User: Which surface does this 75-residue minibinder cover on its target, a chitin-binding type-3 domain-containing protein from Actinomycetaceae?

Target: MRVPTTSELRELSFFEVSRLRDEISEEFNRQQIIEYLPTNVEALQAEYQKAAGVPPAGSNWQAPTGLKTAYAVGQVVTHNGVRWKSLCSFNTAEPGTNPALWGKEDEGEAEEAANE

Starting binder: GSSSSSSSDSSEEFFSALRELVELLFEAEDDDSDGTEELEEAFERFERLARALGVDPQFSNILEILQSRVERILS

Modelled complex:
């Protein structure tokens, strides 16, 4: 489907234009929500963690008891001798069980520290 | 003249419902309280808004996590 030109839009009746406007608005709103959802949830979790604190990067994974102890996107833990980086907000998953939620982190940061 | 469209108000309402749901989940974690009616109502409101806007929980890992957490508490 291509985007219609102004000339093509002017061929529509009032009722056709009104329906098209409503459908476009609905789809725009839906896409806007999907686009901003990660950012909004990340901000919610960050508000909480600012007051509550976070574990140090690379600390051992501890099974969350709920959303308050869930991991934020970008947090790094050690689990079964492997460093993992969280790929979502409010992450309650165990590292290694779902590759969409935890990604392995290579030891590149240790290599940078050794260069001092 | 701003021509107000319902789409911009609906987006703000969706994220307001999401924030309320998360705050109620936090409260449920603090106590083994019987506040499950408020949580259930907030979840139903959130789900209605999501469905009306065509935002499926399967669309995002975080929405699935939130839904799973609510179901665990309400079970």
């Amino acid at each position: 489907m291509r985007v219609p030109t102004t000339s093509e839009l002017r061929e529509l009746s009032f009722f056709e234009v009104s329906r098209l406007r409503d459908e476009i608005s609905e789809e725009f709103n839906r896409q806007q929500i999907i686009e901003y959802l990660p950012t909004n949830v990340e901000a919610l979790q960050a508000e909480y963690q600012k007051a509550a604190g976070v574990p140090p990067a690379g600390s051992n994974w501890q099974a969350p008891t709920g959303l308050k102890t869930a991991y934020a996107v970008g947090q790094v833990v050690t689990h079964n001798g492997v460093r993992w980086k969280s790929l979502c907000s409010f992450n309650t998953a165990e590292p290694g069980t779902n590759p969409a939620l935890w990604g392995k982190e290579d030891e590149g940061e240790a290599e940078e520290a050794a260069n001092e | 003249g701003s021509s107000s469209s319902s789409s911009s108000d609906s987006s703000e309402e969706f994220f307001s419902a999401l924030r309320e749901l998360v705050e109620l989940l936090f409260e449920a974690e603090d106590d083994d309280s019987d506040g499950t009616e408020e949580l259930e109502e907030a979840f139903e409101r959130f789900e209605r808004l999501a469905r009306a806007l065509g935002v499926d929980p399967q669309f995002s890992n975080i929405l699935e996590i939130l839904q799973s957490r609510v179901e665990r508490i309400l079970s």

Model: It covers a largely hydrophobic helical stretch, including the target's Ile33, Leu37, Leu44 and Tyr48, and loops bearing Leu67, Lys68 and Phe90. All structures and outcomes here are model predictions, not experimental results.

User: Each candidate alters the parent sequence, the best binder so far. Binder Phe15, in helix 1, rests against target Ile33, Tyr36, Leu37 and Asn40. Does F15Q bind more tightly or more loosely?

Model: Much more loosely, the model predicts. Glutamine keeps only Asn40, probably being too polar to replace the ring on this hydrophobic patch.

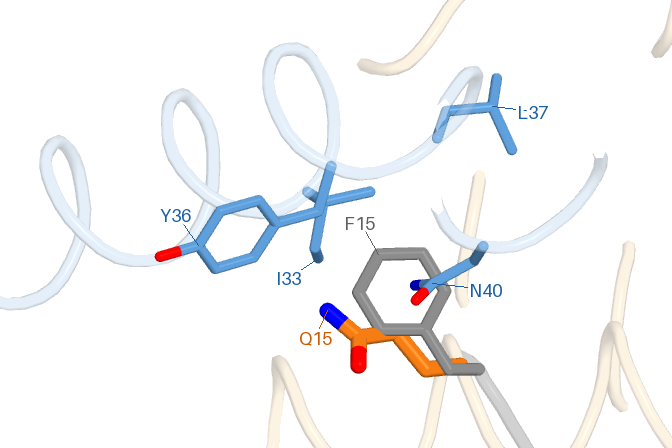
F15Q, with the old side chain gray, the new one orange, and target Ile33, Tyr36, Leu37 and Asn40 blue. Each close-up shows one of several predicted models, with close polar atoms joined by dashes; the text counts only contacts that most of the models share.

User: Does F15H with L25F, F26P and I62V enhance binding? Besides Phe15, these replace residues touching target Leu67 (position 25), Tyr48, Leu67, Lys68 and Phe90 (26), and Leu37, Val41, Ser89 and Phe90 (62).

Model: No, predicted binding falls sharply, and no reliable pose emerges. Proline may disrupt helix 1, though its effect isn't isolated.

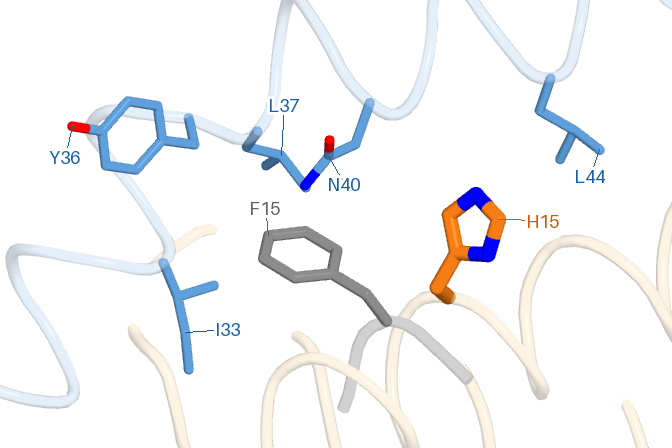
F15H beside target Ile33, Tyr36, Leu37, Asn40 and Leu44.

User: Explain what F14M, L18T, F26I and L53F do together. Binder Phe14 and Leu53 touch target Ile33, Leu18 grazes Leu37, Val41 and Leu44, and Phe26 lies against Tyr48 and the loops.

Model: They enhance predicted binding and become the parent sequence. Met14 adds target Leu37, Thr18 stays marginal, Phe53 keeps Ile33, and Ile26 gives up only Phe90. Hydrophobic packing may fit better, but no single substitution can be credited.

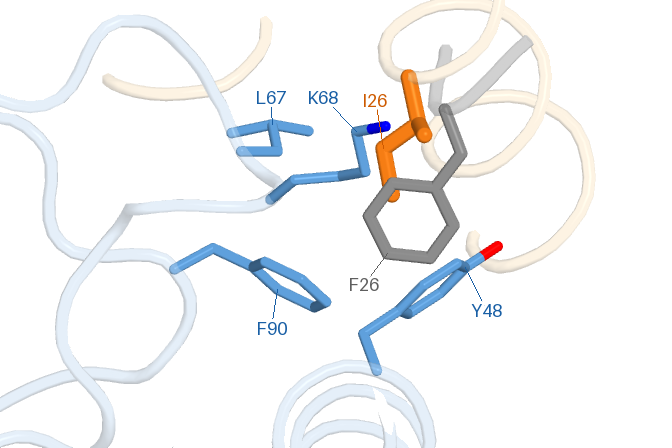
F26I beside target Tyr48, Leu67, Lys68 and Phe90.

User: Binder Gln58, in helix 3, touches target Ile34. Indicate whether Q58E raises, lowers or preserves binding.

Model: It raises predicted binding and is carried forward. Glutamate keeps Ile34 and forms a salt bridge with target Arg30, the likely source of the gain.

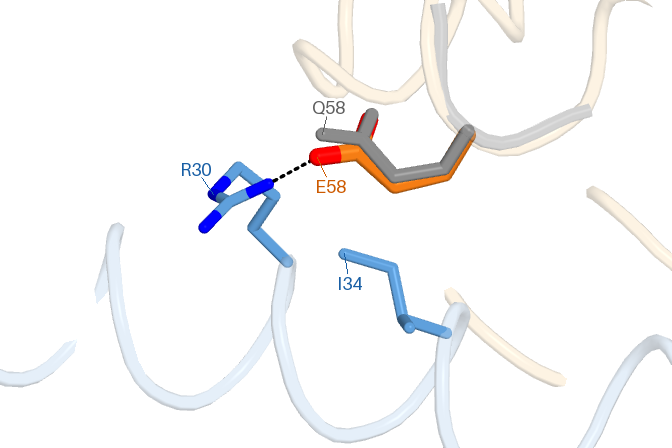
Q58E beside target Arg30 and Ile34.

User: Binder Ser11, in helix 1, touches target Ile33. Should S11A be avoided?

Model: Yes, predicted binding drops. Alanine adds contacts with target Asn29 and Gln32, but binder Glu58 loses its salt bridge, so a shifted pose may outweigh the local gain.

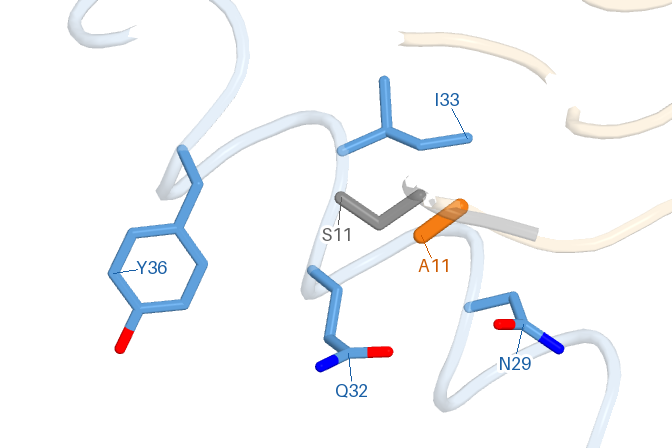
S11A beside target Asn29, Gln32, Ile33 and Tyr36.

User: Binder Ile26 contacts target Tyr48, Leu67 and Lys68. Is binding tighter or looser with I26Q?

Model: Far looser in the prediction. Glutamine loses Leu67, and the Glu58 salt bridge also disappears. A polar amide probably suits this hydrophobic spot poorly.

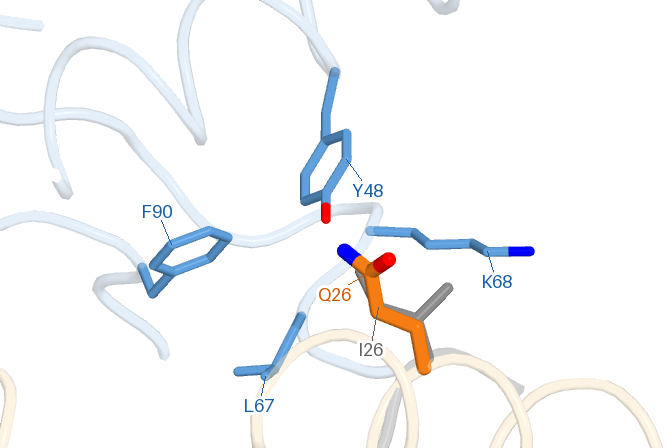
I26Q beside target Tyr48, Leu67, Lys68 and Phe90.

User: Do V22I, I26V, F59H and I62L enhance binding? Alongside Ile26, binder Val22 touches target Leu44, Leu67 and Phe90; Phe59 covers Ile33, Ile34, Leu37 and Pro38; and Ile62 now just brushes Ser89.

Model: No, they reduce predicted binding. Positions 22 and 62 gain target Val41, but 22 and 26 both lose Leu67, and His59 makes no lasting contact. The lost hydrophobic coverage plausibly dominates.

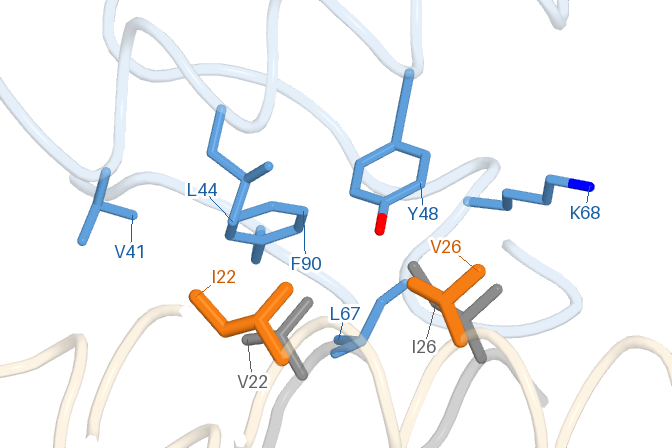
V22I and I26V beside target Val41, Leu44, Tyr48, Leu67, Lys68 and Phe90.

User: What do S7A, S8L, I26M and E29I do? Both serines skim target Gln32, Ile26 sits by Leu67, and binder Glu29 touches Gly66 and hydrogen-bonds to the Leu67 backbone.

Model: They severely impair predicted binding, leaving the pose uncertain. An isoleucine side chain cannot hydrogen-bond as Glu29 does, which is one possible cause.

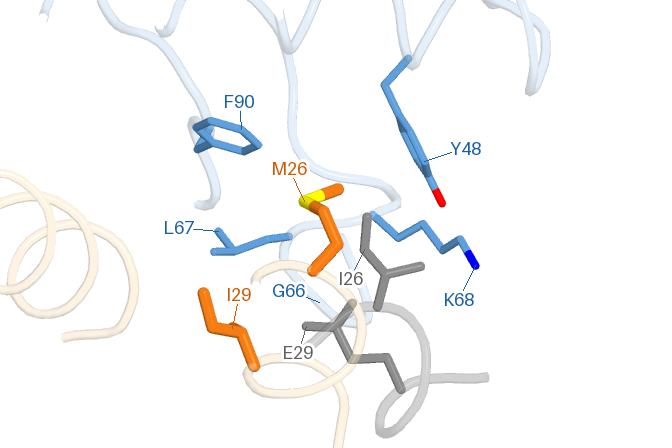
I26M and E29I beside target Tyr48, Gly66, Leu67, Lys68 and Phe90.

User: Binder Glu23 only grazes target Tyr48. Does E23K raise, lower or preserve binding?

Model: It roughly preserves predicted binding, and the parent sequence stays. Lysine is equally peripheral, which probably explains why reversing the charge matters little.

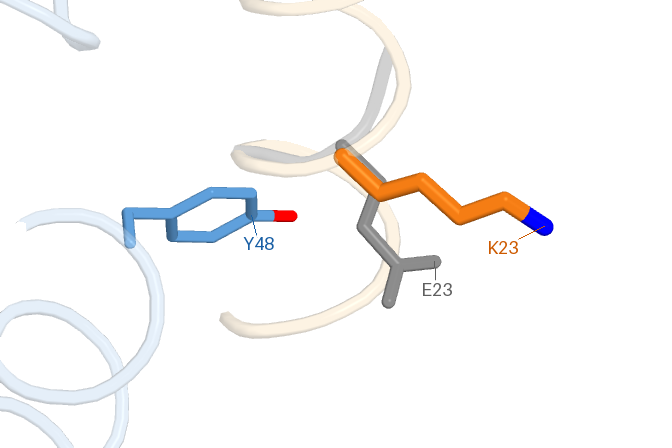
E23K beside target Tyr48.

User: Should D30E, R51Y and P57K be avoided? Binder Asp30 forms a salt bridge with target Lys68, while Arg51 and Pro57 have no stable target contacts.

Model: No, they boost predicted binding, and all three join the parent sequence. The longer Glu30 keeps the bridge and also lies against Lys68, while binder Ile62 and Leu66 regain target Phe90 and Leu67, respectively. Tyr51 and Lys57 stay off the interface but could help indirectly.

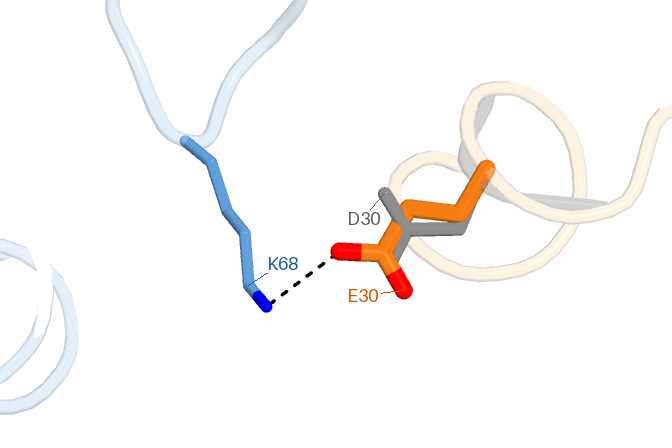
D30E beside target Lys68.

User: Do S10D, F59L and E64K tighten or loosen binding? Binder Ser10 and Glu64 hydrogen-bond to target Asn29 and Asn98, respectively, and Phe59 spans Ile33, Ile34, Leu37 and Pro38.

Model: Neither; predicted binding is about the same, and they aren't kept. Both hydrogen bonds vanish and Leu59 retains only Leu37, so the contacts don't explain this tolerance.

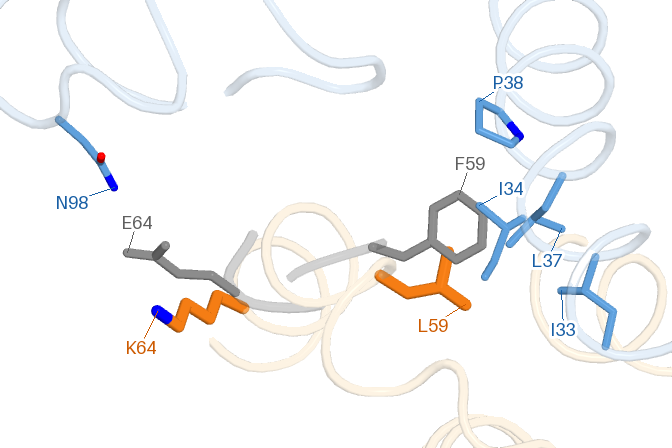
F59L and E64K beside target Ile33, Ile34, Leu37, Pro38 and Asn98.

User: Is binding enhanced by V22A, E29I, E58I and N61E? Binder Val22 meets target Leu44, Leu67 and Phe90; Glu29 bonds to Leu67; Glu58 pairs with Arg30; and Asn61 bonds to the Ala100 backbone and touches Leu101.

Model: No, predicted binding is greatly reduced, with no dependable pose. Shrinking a hydrophobic contact while changing three polar partners probably removes too much.

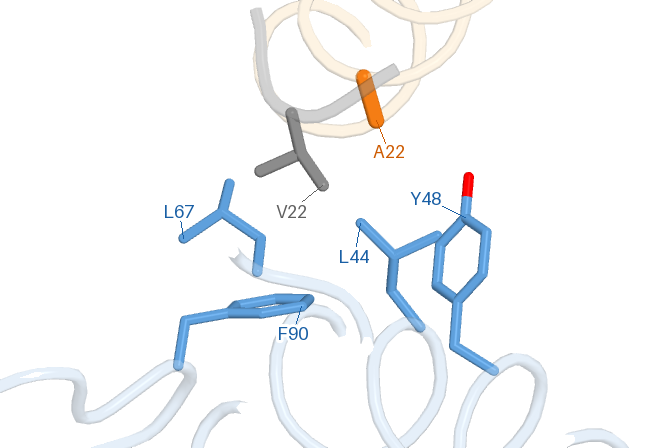
V22A laid onto the parent sequence's pose, beside target Leu44, Tyr48, Leu67 and Phe90.

User: Explain the effect of L25Y, G54W and I62V. Binder Leu25 touches target Leu67, Gly54 skirts Arg30 from a loop, and Ile62 meets Phe90.

Model: They strongly impair predicted binding. Tyr25 keeps Leu67 and Trp54 remains marginal, but binder Val62 and Ile65 both lose target Phe90. Uncovering that ring may contribute.

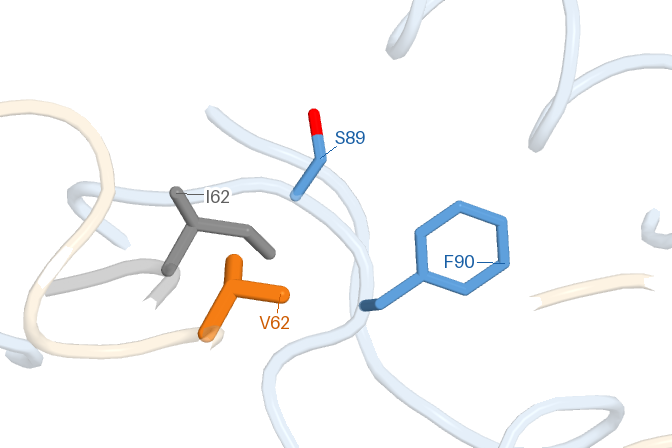
I62V beside target Ser89 and Phe90.

User: Do S10V, L25R, F53Y and E64L raise, lower or preserve binding? The original residues contact target Asn29, Leu67, Ile33 and Asn98, respectively.

Model: They lower predicted binding greatly. Positions 10 and 64 lose their hydrogen bonds, though that was tolerated earlier. Arg25 and Tyr53 keep their partners, but may bring unwelcome polarity to hydrophobic sites.

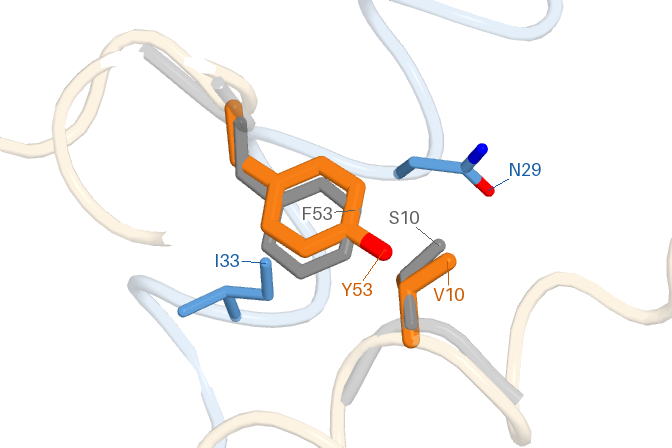
S10V and F53Y beside target Asn29 and Ile33.

User: Should F15W, R19K, N61P and R69I be avoided? Binder Phe15 now covers target Leu37, Asn40, Val41 and Leu44; Arg19 touches Leu44; Asn61 bonds to Ala100; and Arg69 meets Thr92.

Model: As a set, yes: predicted binding drops. Trp15 keeps those partners, but Lys19 hardly reaches Leu44, and Ile69 shifts to Leu67. Pro61 loses the hydrogen bond and may distort helix 3.

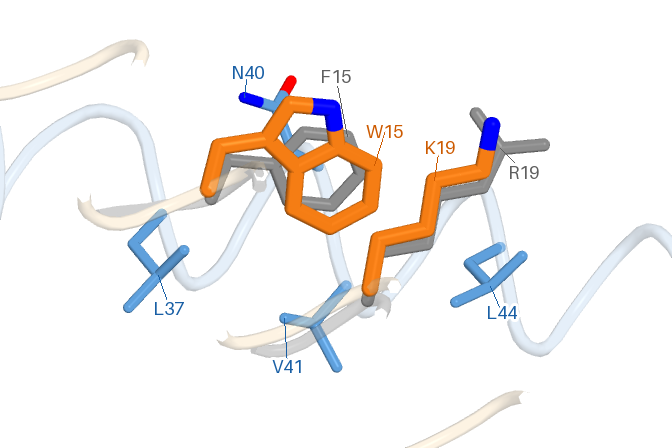
F15W and R19K beside target Leu37, Asn40, Val41 and Leu44.

User: Is binding tighter or looser with T18N, E30F, N61M and E64D? Binder Thr18 grazes target Leu37 and Val41, while the others make polar contacts with Lys68, Ala100 and Asn98, respectively.

Model: Much looser, according to the model, which settles on no trustworthy pose. Phe30 cannot form the salt bridge, and Met61 lacks asparagine's amide; either could matter.

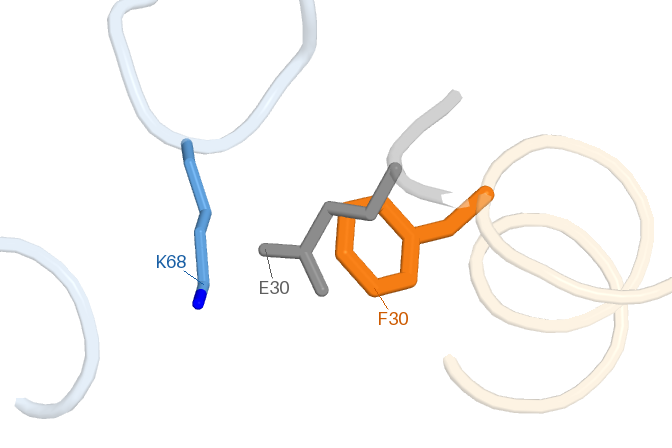
E30F laid onto the parent sequence's pose, beside target Lys68.

User: Do S10V, L25G, F59L and R69Q enhance binding? The original residues contact target Asn29, Leu67, the Ile33 to Pro38 patch and Thr92, respectively.

Model: No, predicted binding falls steeply. Val10 adds Ile33, Gln69 moves to Leu67, and Leu59 again keeps only Leu37. Since F59L was tolerated in another combination, Gly25 is a likelier suspect: it nearly loses Leu67, and glycine destabilizes helices.

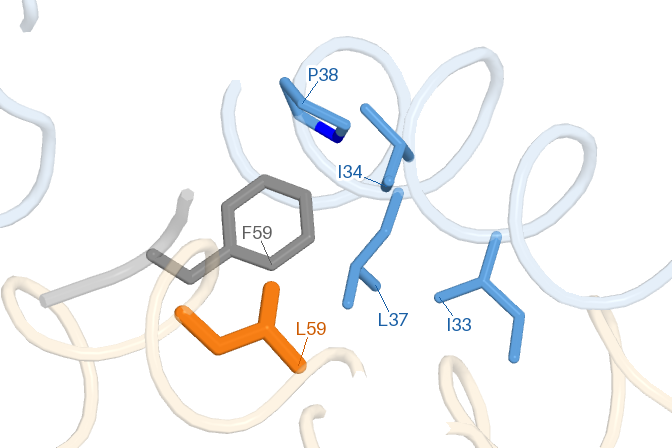
F59L beside target Ile33, Ile34, Leu37 and Pro38.

User: Binder Arg69, in helix 3, touches target Thr92. What does R69F alone do?

Model: It impairs predicted binding. The ring adds target Gly66 and Leu67, but binder Asn61 loses Ala100 and Ile62 loses Phe90, suggesting that helix 3 shifts to accommodate it.

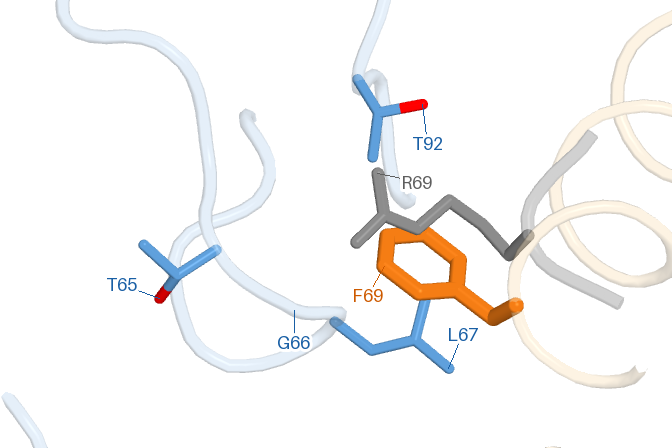
R69F beside target Thr65, Gly66, Leu67 and Thr92.

User: Which design is best overall?

Model: The one carrying F14M, L18T, F26I, D30E, R51Y, L53F, P57K and Q58E. It is predicted to bind far better than the starting binder, with a confidently modelled interface.

Final binder: GSSSSSSSDSSEEMFSATRELVELLIEAEEDDSDGTEELEEAFERFERLAYAFGVDKEFSNILEILQSRVERILS

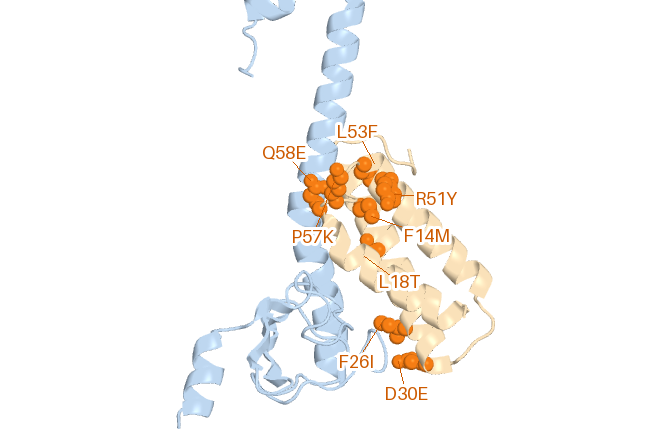
The final complex, with the target pale blue, the binder pale orange, and side chains that differ from the start as orange spheres.

User: What does this target want from a binder?

Model: The predictions favor a hydrophobic center with matched charges at its edges. Binder Phe15 covers target Leu37 and Leu44, with Met14, Phe53 and Phe59 around Ile33. Binder Val22, Leu25 and Ile26 surround target Leu67, while Ile62 and Ile65 cover Phe90. Glutamates at binder positions 58 and 30 pair with target Arg30 and Lys68, and binder Glu29 and Asn61 hydrogen-bond to the target's backbone.

The predictions argue against glutamine at binder positions 15 or 26, and against S11A and R69F, which add local contacts but lose others. Every candidate replacing Leu25, Glu29, Asn61 or Ile62 also fares worse, though always alongside other substitutions, so keeping those is a more tentative preference.